# Side-chain substitutions in a minibinder against a Siphonobacter LTXXQ motif protein

Arginine was the signature residue of the site examined on this LTXXQ motif family protein from Siphonobacter, recurring along its helices and loops among glutamines and a few nonpolar side chains. All structures and changes in binding described here were computed by a model, and none was measured.

Target sequence: MQKFMGMLGVLMLSATLTFAQQGQNRTPEERAQRQTEQLTKQLSLSADQTTKVQAISLERAKKLDELRAGGERPDREKMQGLQTDFETKLKPILTADQWTQYEKVREEQRERMRNRGGNR

Starting minibinder, 86 residues: LIEYLFKILEESPASLRRIIRAFREAMAEFPNVSESLLDLLAAAEKAKSEDDQIFFLQMGIENFGDISEEEAEEIFREVRRRLRSQ

Folding the sequences together gives this model.
């Protein structure tokens, strides 16, 4: 990968693509969009629900970046507060069945992290 | 990228801490990976309890969605390489 200099021959195309990726963190808007797409697929969200979830996902992404910009490192209490705030706003957007599915997927993820090595 | 993480969790005998470290190190080589994501993975790596490791990793997973499919495949290969060589 340190051979990017060998790609200078495609300056017109690779240079613009390189600038778009190099030296820039993905924006909170882009992160929120991807998170919203994942939730929409996972929960079969309606268009109206997707719009509302996008807004709260963006809020969470911005808050995470603001904590970092303030020199704060993640700690359990602050990050739990961020997650709890998000879930408090998410629950009224979802139907009861969608909320149950959200909780189930999250618990399954945690169990898979605990039960490493497969079939337990 | 999330599916790749769980695939590695299922196939690797390495500890959760080692797997988190491999992901963090592999992702740090990509210039557009969010520093907030890397900080969450570092917190997961350094956490003293498994509950905290899982919590921070789960929050980090929610930020994996900004990784392109091409980047995810490269990260997956590098993580597997790191886990085999260590």
């Amino acid at each position: 990968m340190q051979k990017f200099m060998g790609m200078l021959g495609v300056l017109m195309l690779s240079a613009t693509l390189t600038f778009a990726q190099q030296g820039q963190n993905r924006t909170p808007e882009e992160r929120a969009q991807r998170q919203t797409e994942q939730l929409t697929k996972q929960l079969s969200l309606s268009a109206d629900q997707t719009t509302k979830v996008q807004a709260i996902s963006l809020e969470r992404a911005k808050k995470l970046d603001e904590l970092r910009a303030g020199g704060e490192r993640p700690d359990r209490e602050k990050m739990q507060g961020l997650q709890t705030d998000f879930e408090t706003k998410l629950k009224p957007i979802l139907t009861a069945d969608q909320w149950t599915q959200y909780e189930k997927v999250r618990e399954e993820q945690r169990e898979r992290m605990r039960n490493r090595g497969g079939n337990r | 990228l999330i599916e790749y993480l769980f695939k590695i969790l299922e196939e690797s005998p390495a500890s959760l801490r080692r797997i988190i470290r491999a992901f963090r190190e592999a992702m740090a080589e990509f210039p557009n990976v969010s520093e907030s994501l890397l900080d969450l993975l570092a917190a997961a790596e350094k956490a003293k309890s498994e509950d905290d490791q899982i919590f921070f990793l789960q929050m980090g997973i929610e930020n994996f969605g900004d990784i392109s499919e091409e980047e995810a495949e490269e990260i997956f290969r590098e993580v597997r390489r790191r886990l085999r060589s260590q």

The binder met the target mainly through helix 4, with further contacts from helices 1 and 3 and from loops. Each candidate carried two binder substitutions and was compared with the incumbent, the best design up to that point.

## Pro51 and Asn55

Proline in place of Asp51, with asparagine in place of Phe55, ranked far lower than the starting design. In helix 4, Asp51 had formed a salt bridge with target Arg114, and Phe55 had rested against target Arg76, Met79 and Gln80. Only a faint contact with Gln80 survived. Losing the ring was a plausible cause, although proline may also have disturbed the helix.

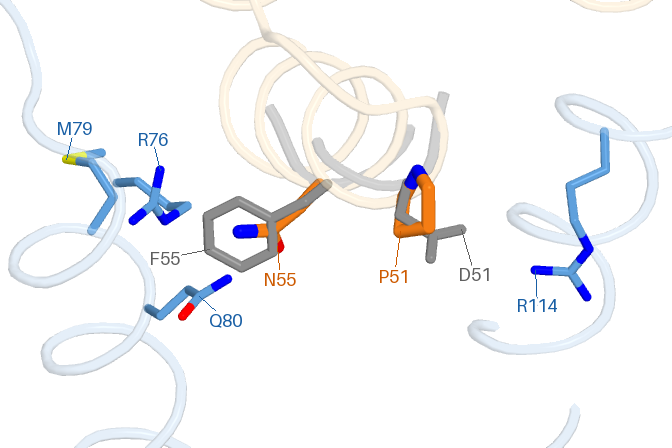
Asparagine in place of Phe55 and proline in place of Asp51 (old side chains gray, new orange), with target Arg76, Met79, Gln80 and Arg114 in blue. These views use one predicted model apiece and draw its polar contacts as dashes; the description keeps to bonds found in a majority of the models.

## Arg34 and Arg58

Arginine in place of both Ser34 and Gln58 gave a predicted loss. Gln58, in helix 4, had hydrogen-bonded to target Arg106, Gln109 and Arg110. Arginine kept only the bond to the Arg106 backbone and brought like charges together, probably unfavorably. The new loop arginine leaned on target Asn25, and the binder shifted position.

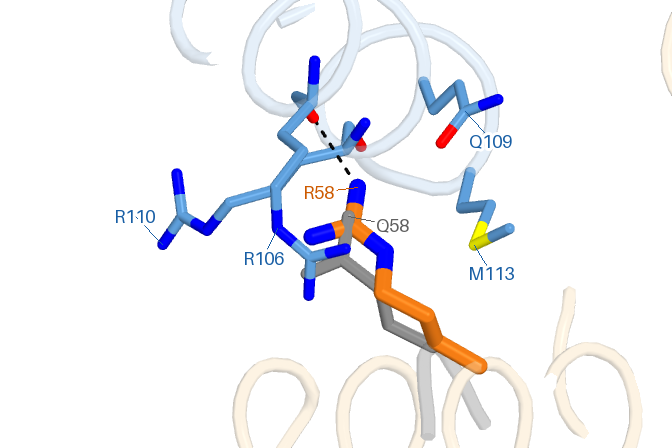
Arginine in place of Gln58, with target Arg106, Gln109 and Arg110.

## Val56 and Gln63

The modelled interaction weakened with valine in place of Phe56 and glutamine in place of Asn63, both in helix 4. Phe56 had spanned target Pro74, Asp75, Arg76 and Met79, whereas valine reached only Met79. A new hydrogen bond from Gln63 to target Gln35 apparently did not compensate.

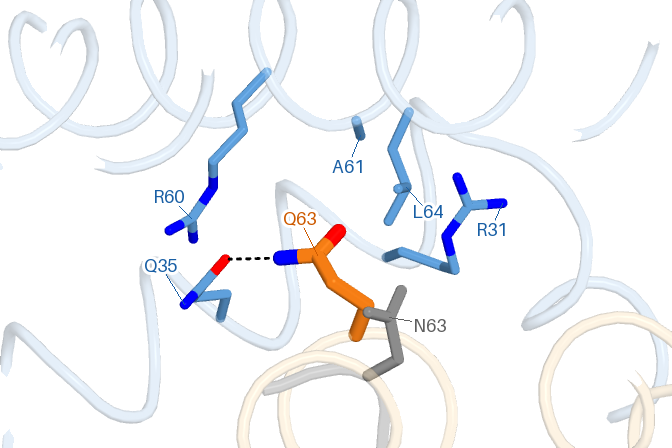
Glutamine in place of Asn63, with target Arg31, Gln35 and Leu64.

## Ser9 and Arg62

Serine in place of Leu9 and arginine in place of Glu62 produced a large predicted loss. In helix 1, serine gave up leucine's contact with target Met113. In helix 4, a positive charge replaced the acid that had paired with target Arg60 and Arg106. Lost packing, charge repulsion or both could have been responsible.

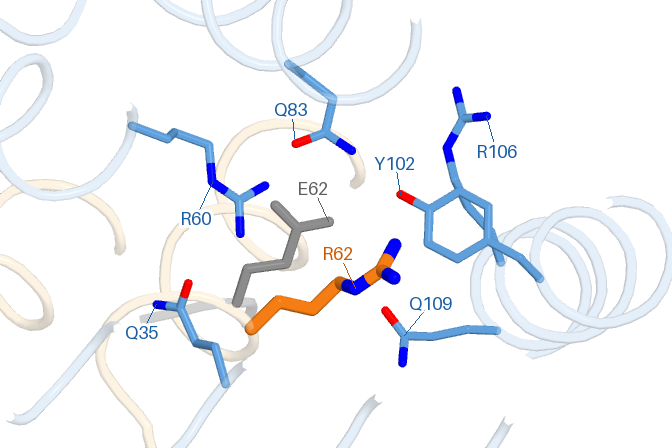
Arginine in place of Glu62, with target Arg60, Tyr102 and Arg106.

## Asp31 and Ala35

Aspartate in place of Pro31, with alanine in place of Glu35, left the ranking about level and was not retained. Loop position 31 lost its contact with target Gln22. In helix 3, alanine still touched target Arg68 without the former salt bridge, suggesting that this charge pair contributed little.

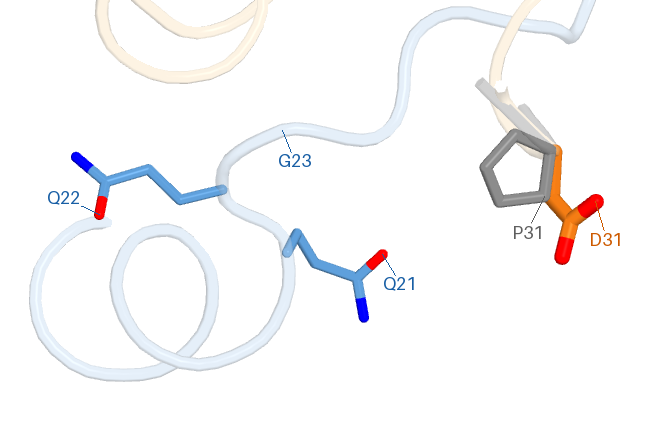
Aspartate in place of Pro31, with target Gln21, Gln22 and Gly23.

## Asp36 and Tyr56

With aspartate in place of Ser36 and tyrosine in place of Phe56, predicted binding hardly changed, and the incumbent stayed. Position 36 traded contact with target Leu64 for a salt bridge to target Arg68, though close to the target's acidic Asp65. Tyrosine covered less of the site than phenylalanine but hydrogen-bonded to the backbone of target Arg76. Gains and losses may have cancelled.

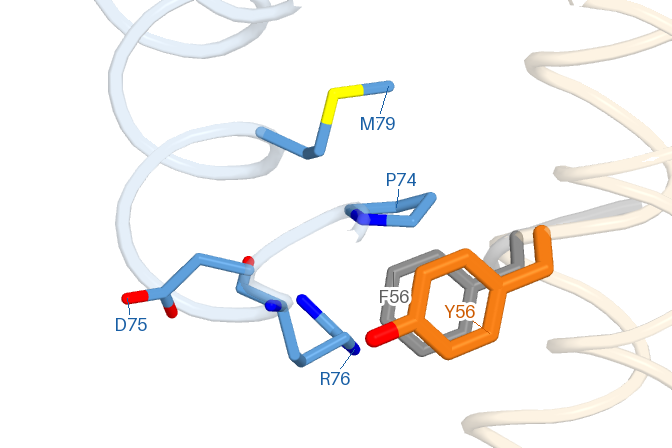
Tyrosine in place of Phe56, with target Pro74, Asp75, Arg76 and Met79.

## Arg50 and Tyr58

Arginine in place of Glu50 and tyrosine in place of Gln58 made binding less likely, by the model. Arg50 gained a hydrogen bond to the backbone of target Arg114. Tyrosine reached target Met113 and still bonded to Gln109, but no longer to Arg106 or Arg110, suggesting that glutamine's amide better suited this polar patch.

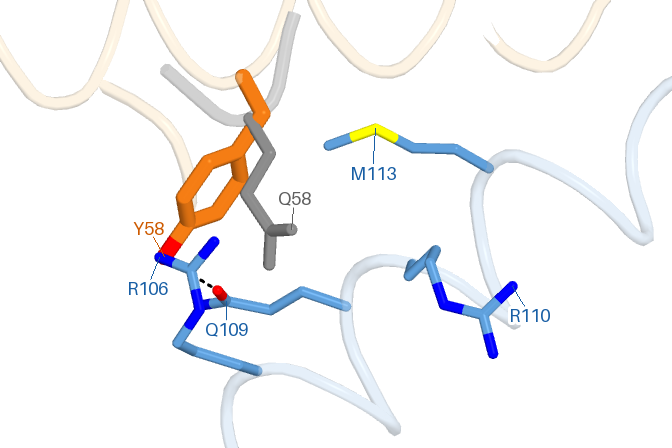
Tyrosine in place of Gln58, with target Arg106, Gln109, Arg110 and Met113.

## Leu14 and Glu46

Leucine in place of Ala14, with glutamate in place of Lys46, ranked higher and became the incumbent. The direct contacts did not explain this: loop position 14 kept its backbone hydrogen bond to target Arg116, and position 46 in helix 3 had no stable partner before or after. Replacing a positive charge with a negative one may have suited the arginine-rich surface.

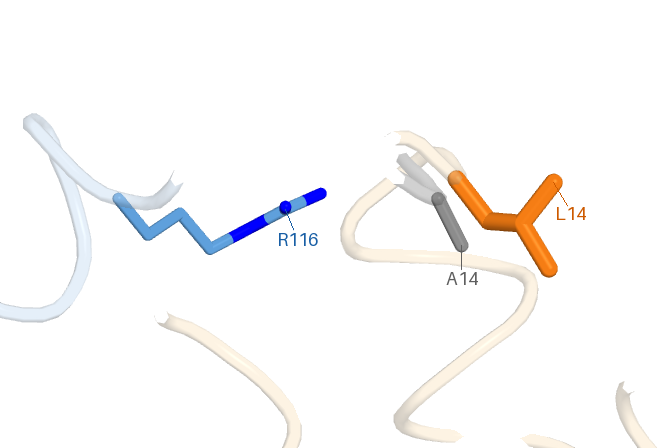
Leucine in place of Ala14, with target Arg116.

## Trp19 and Gly59

Tryptophan in place of Ile19 and glycine in place of Met59 ranked lower than the new incumbent. Position 19, in helix 2, lost only a marginal contact with target Arg116. Glycine removed the packing against target Met79, and the binder moved. It may have both left a gap and loosened helix 4.

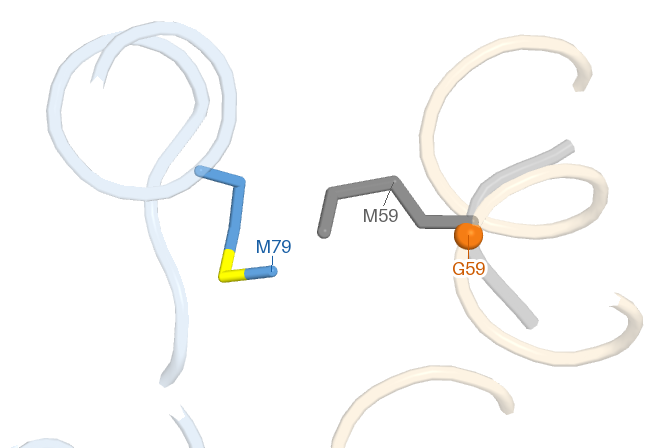
Glycine in place of Met59, with target Met79.

## Gly36 and Val67

Glycine in place of Ser36 and valine in place of Ile67 brought no clear predicted change and were not kept. Ser36 had touched target Leu64 and hydrogen-bonded to target Asp65, while Ile67, in a loop, had lain against target Arg26. These contacts disappeared, apparently at little net cost.

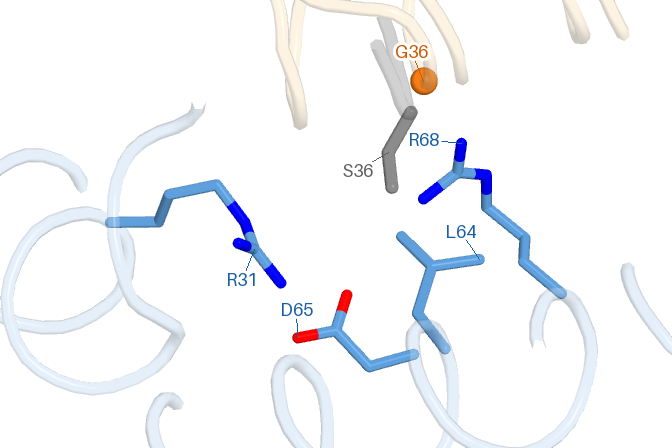
Glycine in place of Ser36, with target Leu64, Asp65 and Arg68.

## Pro35 and His51

The candidate with proline in place of Glu35 and histidine in place of Asp51 ranked alongside the incumbent without displacing it. Salt bridges to target Arg68 and Arg114 were lost, while binder Asp66 gained one with target Arg34. Tolerance of histidine suggested that the Arg114 bridge alone had not accounted for the first candidate's large loss.

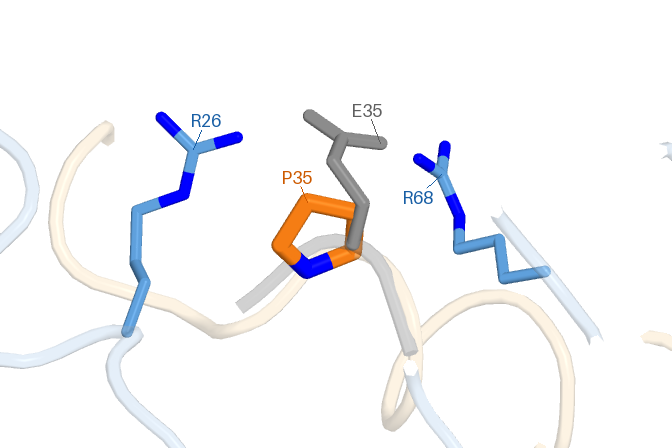
Proline in place of Glu35, with target Arg26 and Arg68.

## Leu31 and Tyr52

Leucine in place of Pro31 and tyrosine in place of Asp52 made the modelled interaction much weaker. Neither residue at position 31 held a lasting contact. In helix 4, tyrosine still lay against target Arg76 but could not replace aspartate's salt bridge, so the missing charge was a likely contributor.

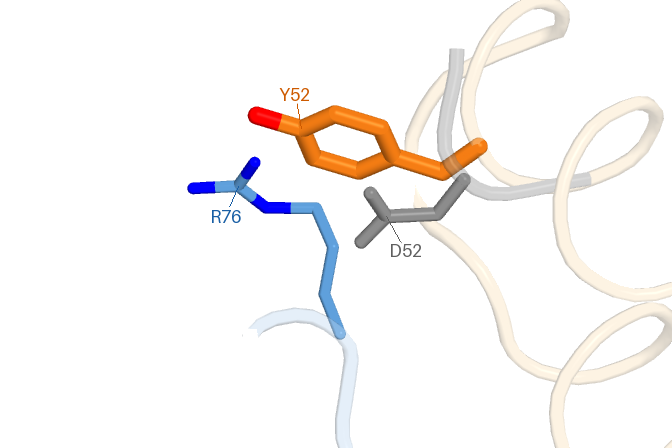
Tyrosine in place of Asp52, with target Arg76.

## Glu55 and Trp63

With glutamate in place of Phe55 and tryptophan in place of Asn63, the candidate was far less likely to bind, by the model. Glutamate hydrogen-bonded to target Gln80 but lost the ring's contacts with Arg76 and Met79. Tryptophan left target Arg31 and spread across Arg60, Leu64, Met79, Leu82 and Gln83. That broad contact either failed to offset the missing phenylalanine or was itself disruptive.

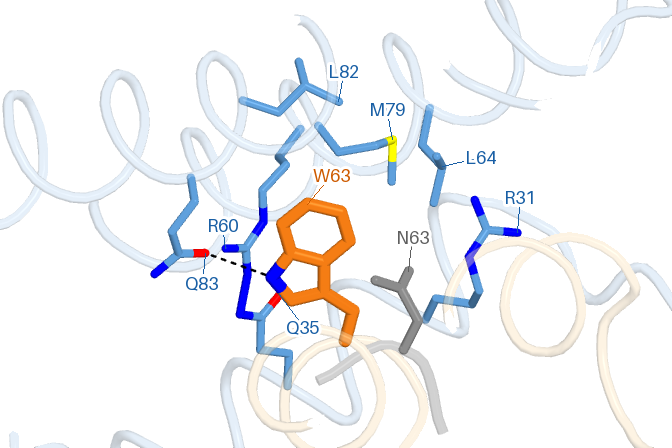
Tryptophan in place of Asn63, with target Arg31, Leu64, Met79 and Gln83.

## Ser6 and Ala39

Serine in place of Phe6 and alanine in place of Asp39 led to a predicted loss. In helix 1, Phe6 had covered target Gln109, Arg112 and Met113, whereas serine offered only a hydrogen bond to Arg112. In helix 3, alanine stayed against target Pro74 but lost the salt bridge to Arg68. Either change could have mattered.

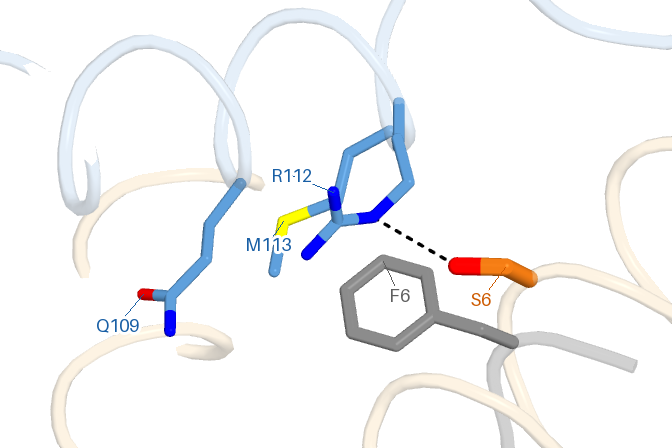
Serine in place of Phe6, with target Gln109, Arg112 and Met113.

## Gln12 and Ala55

Glutamine in place of Ser12, with alanine in place of Phe55, ranked far lower. The loop serine had only grazed target Arg116. Alanine retained contact with target Arg76 but fell short of Met79 and Gln80. Every candidate lacking Phe55 had suffered a large predicted loss, which implicated the ring, although it was never changed alone.

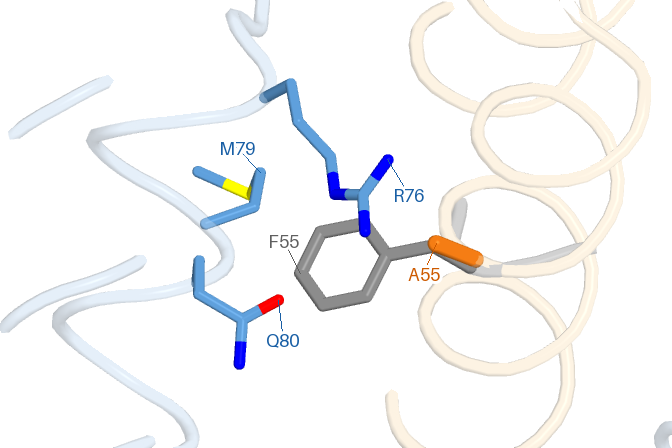
Alanine in place of Phe55, with target Arg76, Met79 and Gln80.

## Ser39 and Ala62

Serine in place of Asp39 and alanine in place of Glu62 left the modelled interaction essentially unchanged, and the incumbent stood. Salt bridges to target Arg68, Arg60 and Arg106 vanished and so appeared dispensable. The earlier losses involving these positions more probably reflected the introduced Arg62 or the accompanying removal of Leu9 or Phe6.

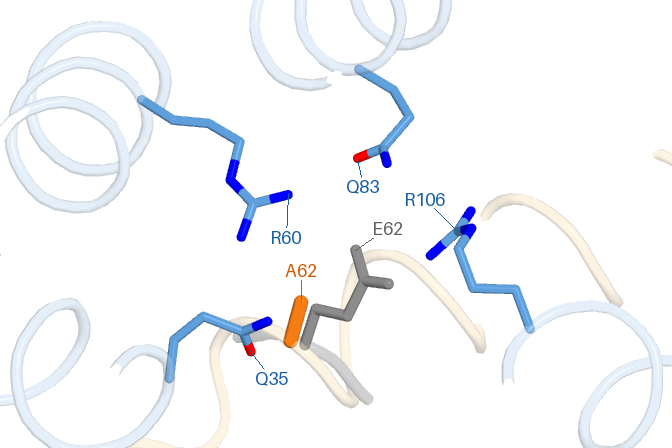
Alanine in place of Glu62, with target Gln35, Arg60 and Arg106.

## Ala35 and Gly66

With alanine in place of Glu35 and glycine in place of Asp66, the ranking held steady, and neither was carried forward. The salt bridge to target Arg68 again seemed expendable. Loop position 66 moved its backbone hydrogen bond from target Arg26 to Asn25, a type of contact that needs no side chain.

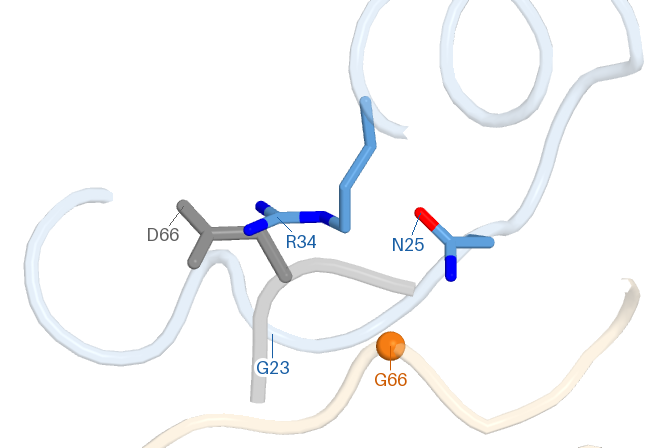
Glycine in place of Asp66, with target Gly23, Asn25 and Arg34.

## Ala6 and Val67

Alanine in place of Phe6 and valine in place of Ile67 weakened the modelled interaction. Alanine touched target Arg112 but not Gln109 or Met113, and valine only brushed target Arg26 and Arg34. Because Val67 had been tolerated in another pairing, the missing ring was the likelier cause.

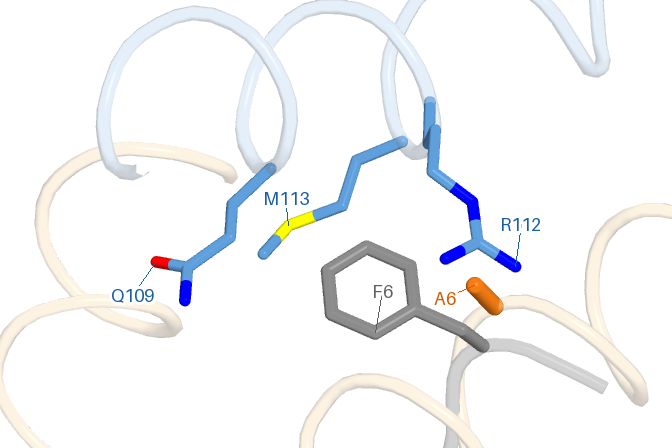
Alanine in place of Phe6, with target Gln109, Arg112 and Met113.

## Gly36 and Phe59

Glycine in place of Ser36 and phenylalanine in place of Met59 gave a predicted gain, and both were kept. Methionine had contacted only target Met79, whereas the ring also engaged target Leu64, Leu82 and Gln83 as the binder shifted. Glycine again gave up contacts with target Leu64 and Asp65. Its earlier pairing had been neutral, so fuller coverage of this largely nonpolar patch by Phe59 was the more probable explanation, though it was not tested alone.

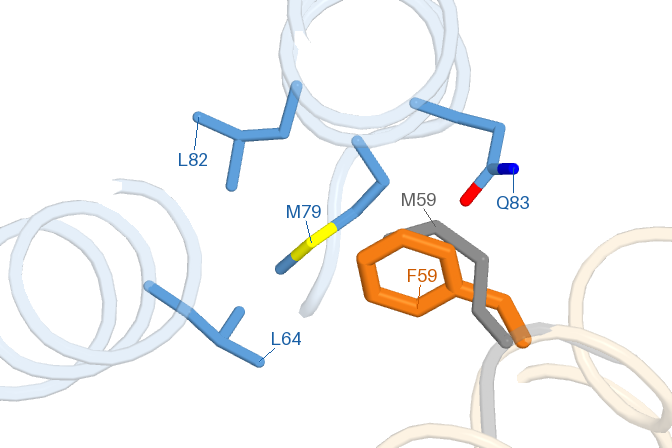
Phenylalanine in place of Met59, with target Leu64, Met79, Leu82 and Gln83.

## The design with Leu14, Gly36, Glu46 and Phe59

This last candidate was the best overall. It ranked higher than the starting design, and its interface was predicted with confidence. In this complex, binder Glu46 formed a salt bridge with target Arg73.

Final sequence: LIEYLFKILEESPLSLRRIIRAFREAMAEFPNVSEGLLDLLAAAEEAKSEDDQIFFLQFGIENFGDISEEEAEEIFREVRRRLRSQ

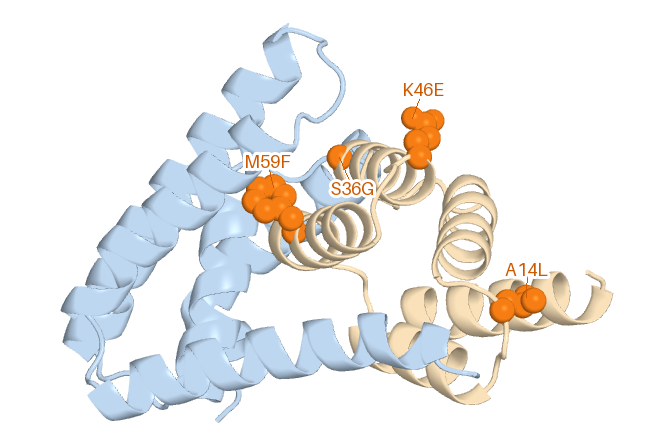
The final complex, with the target pale blue, the binder pale orange and side chains that differ from the start as orange spheres.

## What the predictions favored

Because substitutions came in pairs, the preferences at single positions were inferred. Helix 4 of the binder appeared to carry the interface. The predictions favored aromatic rings around target Met79 and the adjoining loop: phenylalanine at binder positions 55 and 59, and phenylalanine or tyrosine at 56. They also favored aspartate at 52 to pair with target Arg76, and glutamine at 58 to hydrogen-bond with target Arg106, Gln109 and Arg110. In helix 1, the bulky nonpolar Phe6, and possibly Leu9, suited the surface around target Met113.

Negative charge appeared useful only in places. Binder Glu46 accompanied a gain, but salt bridges from binder positions 35, 39, 51 and 62 could be lost with little predicted effect. The predictions argued against small or polar replacements for the rings at 6 and 55, valine at 56, glycine at 59, tyrosine at 52 or 58, and possibly proline at 51. They also disfavored arginine at 58 or 62, where it faced the target's own arginines.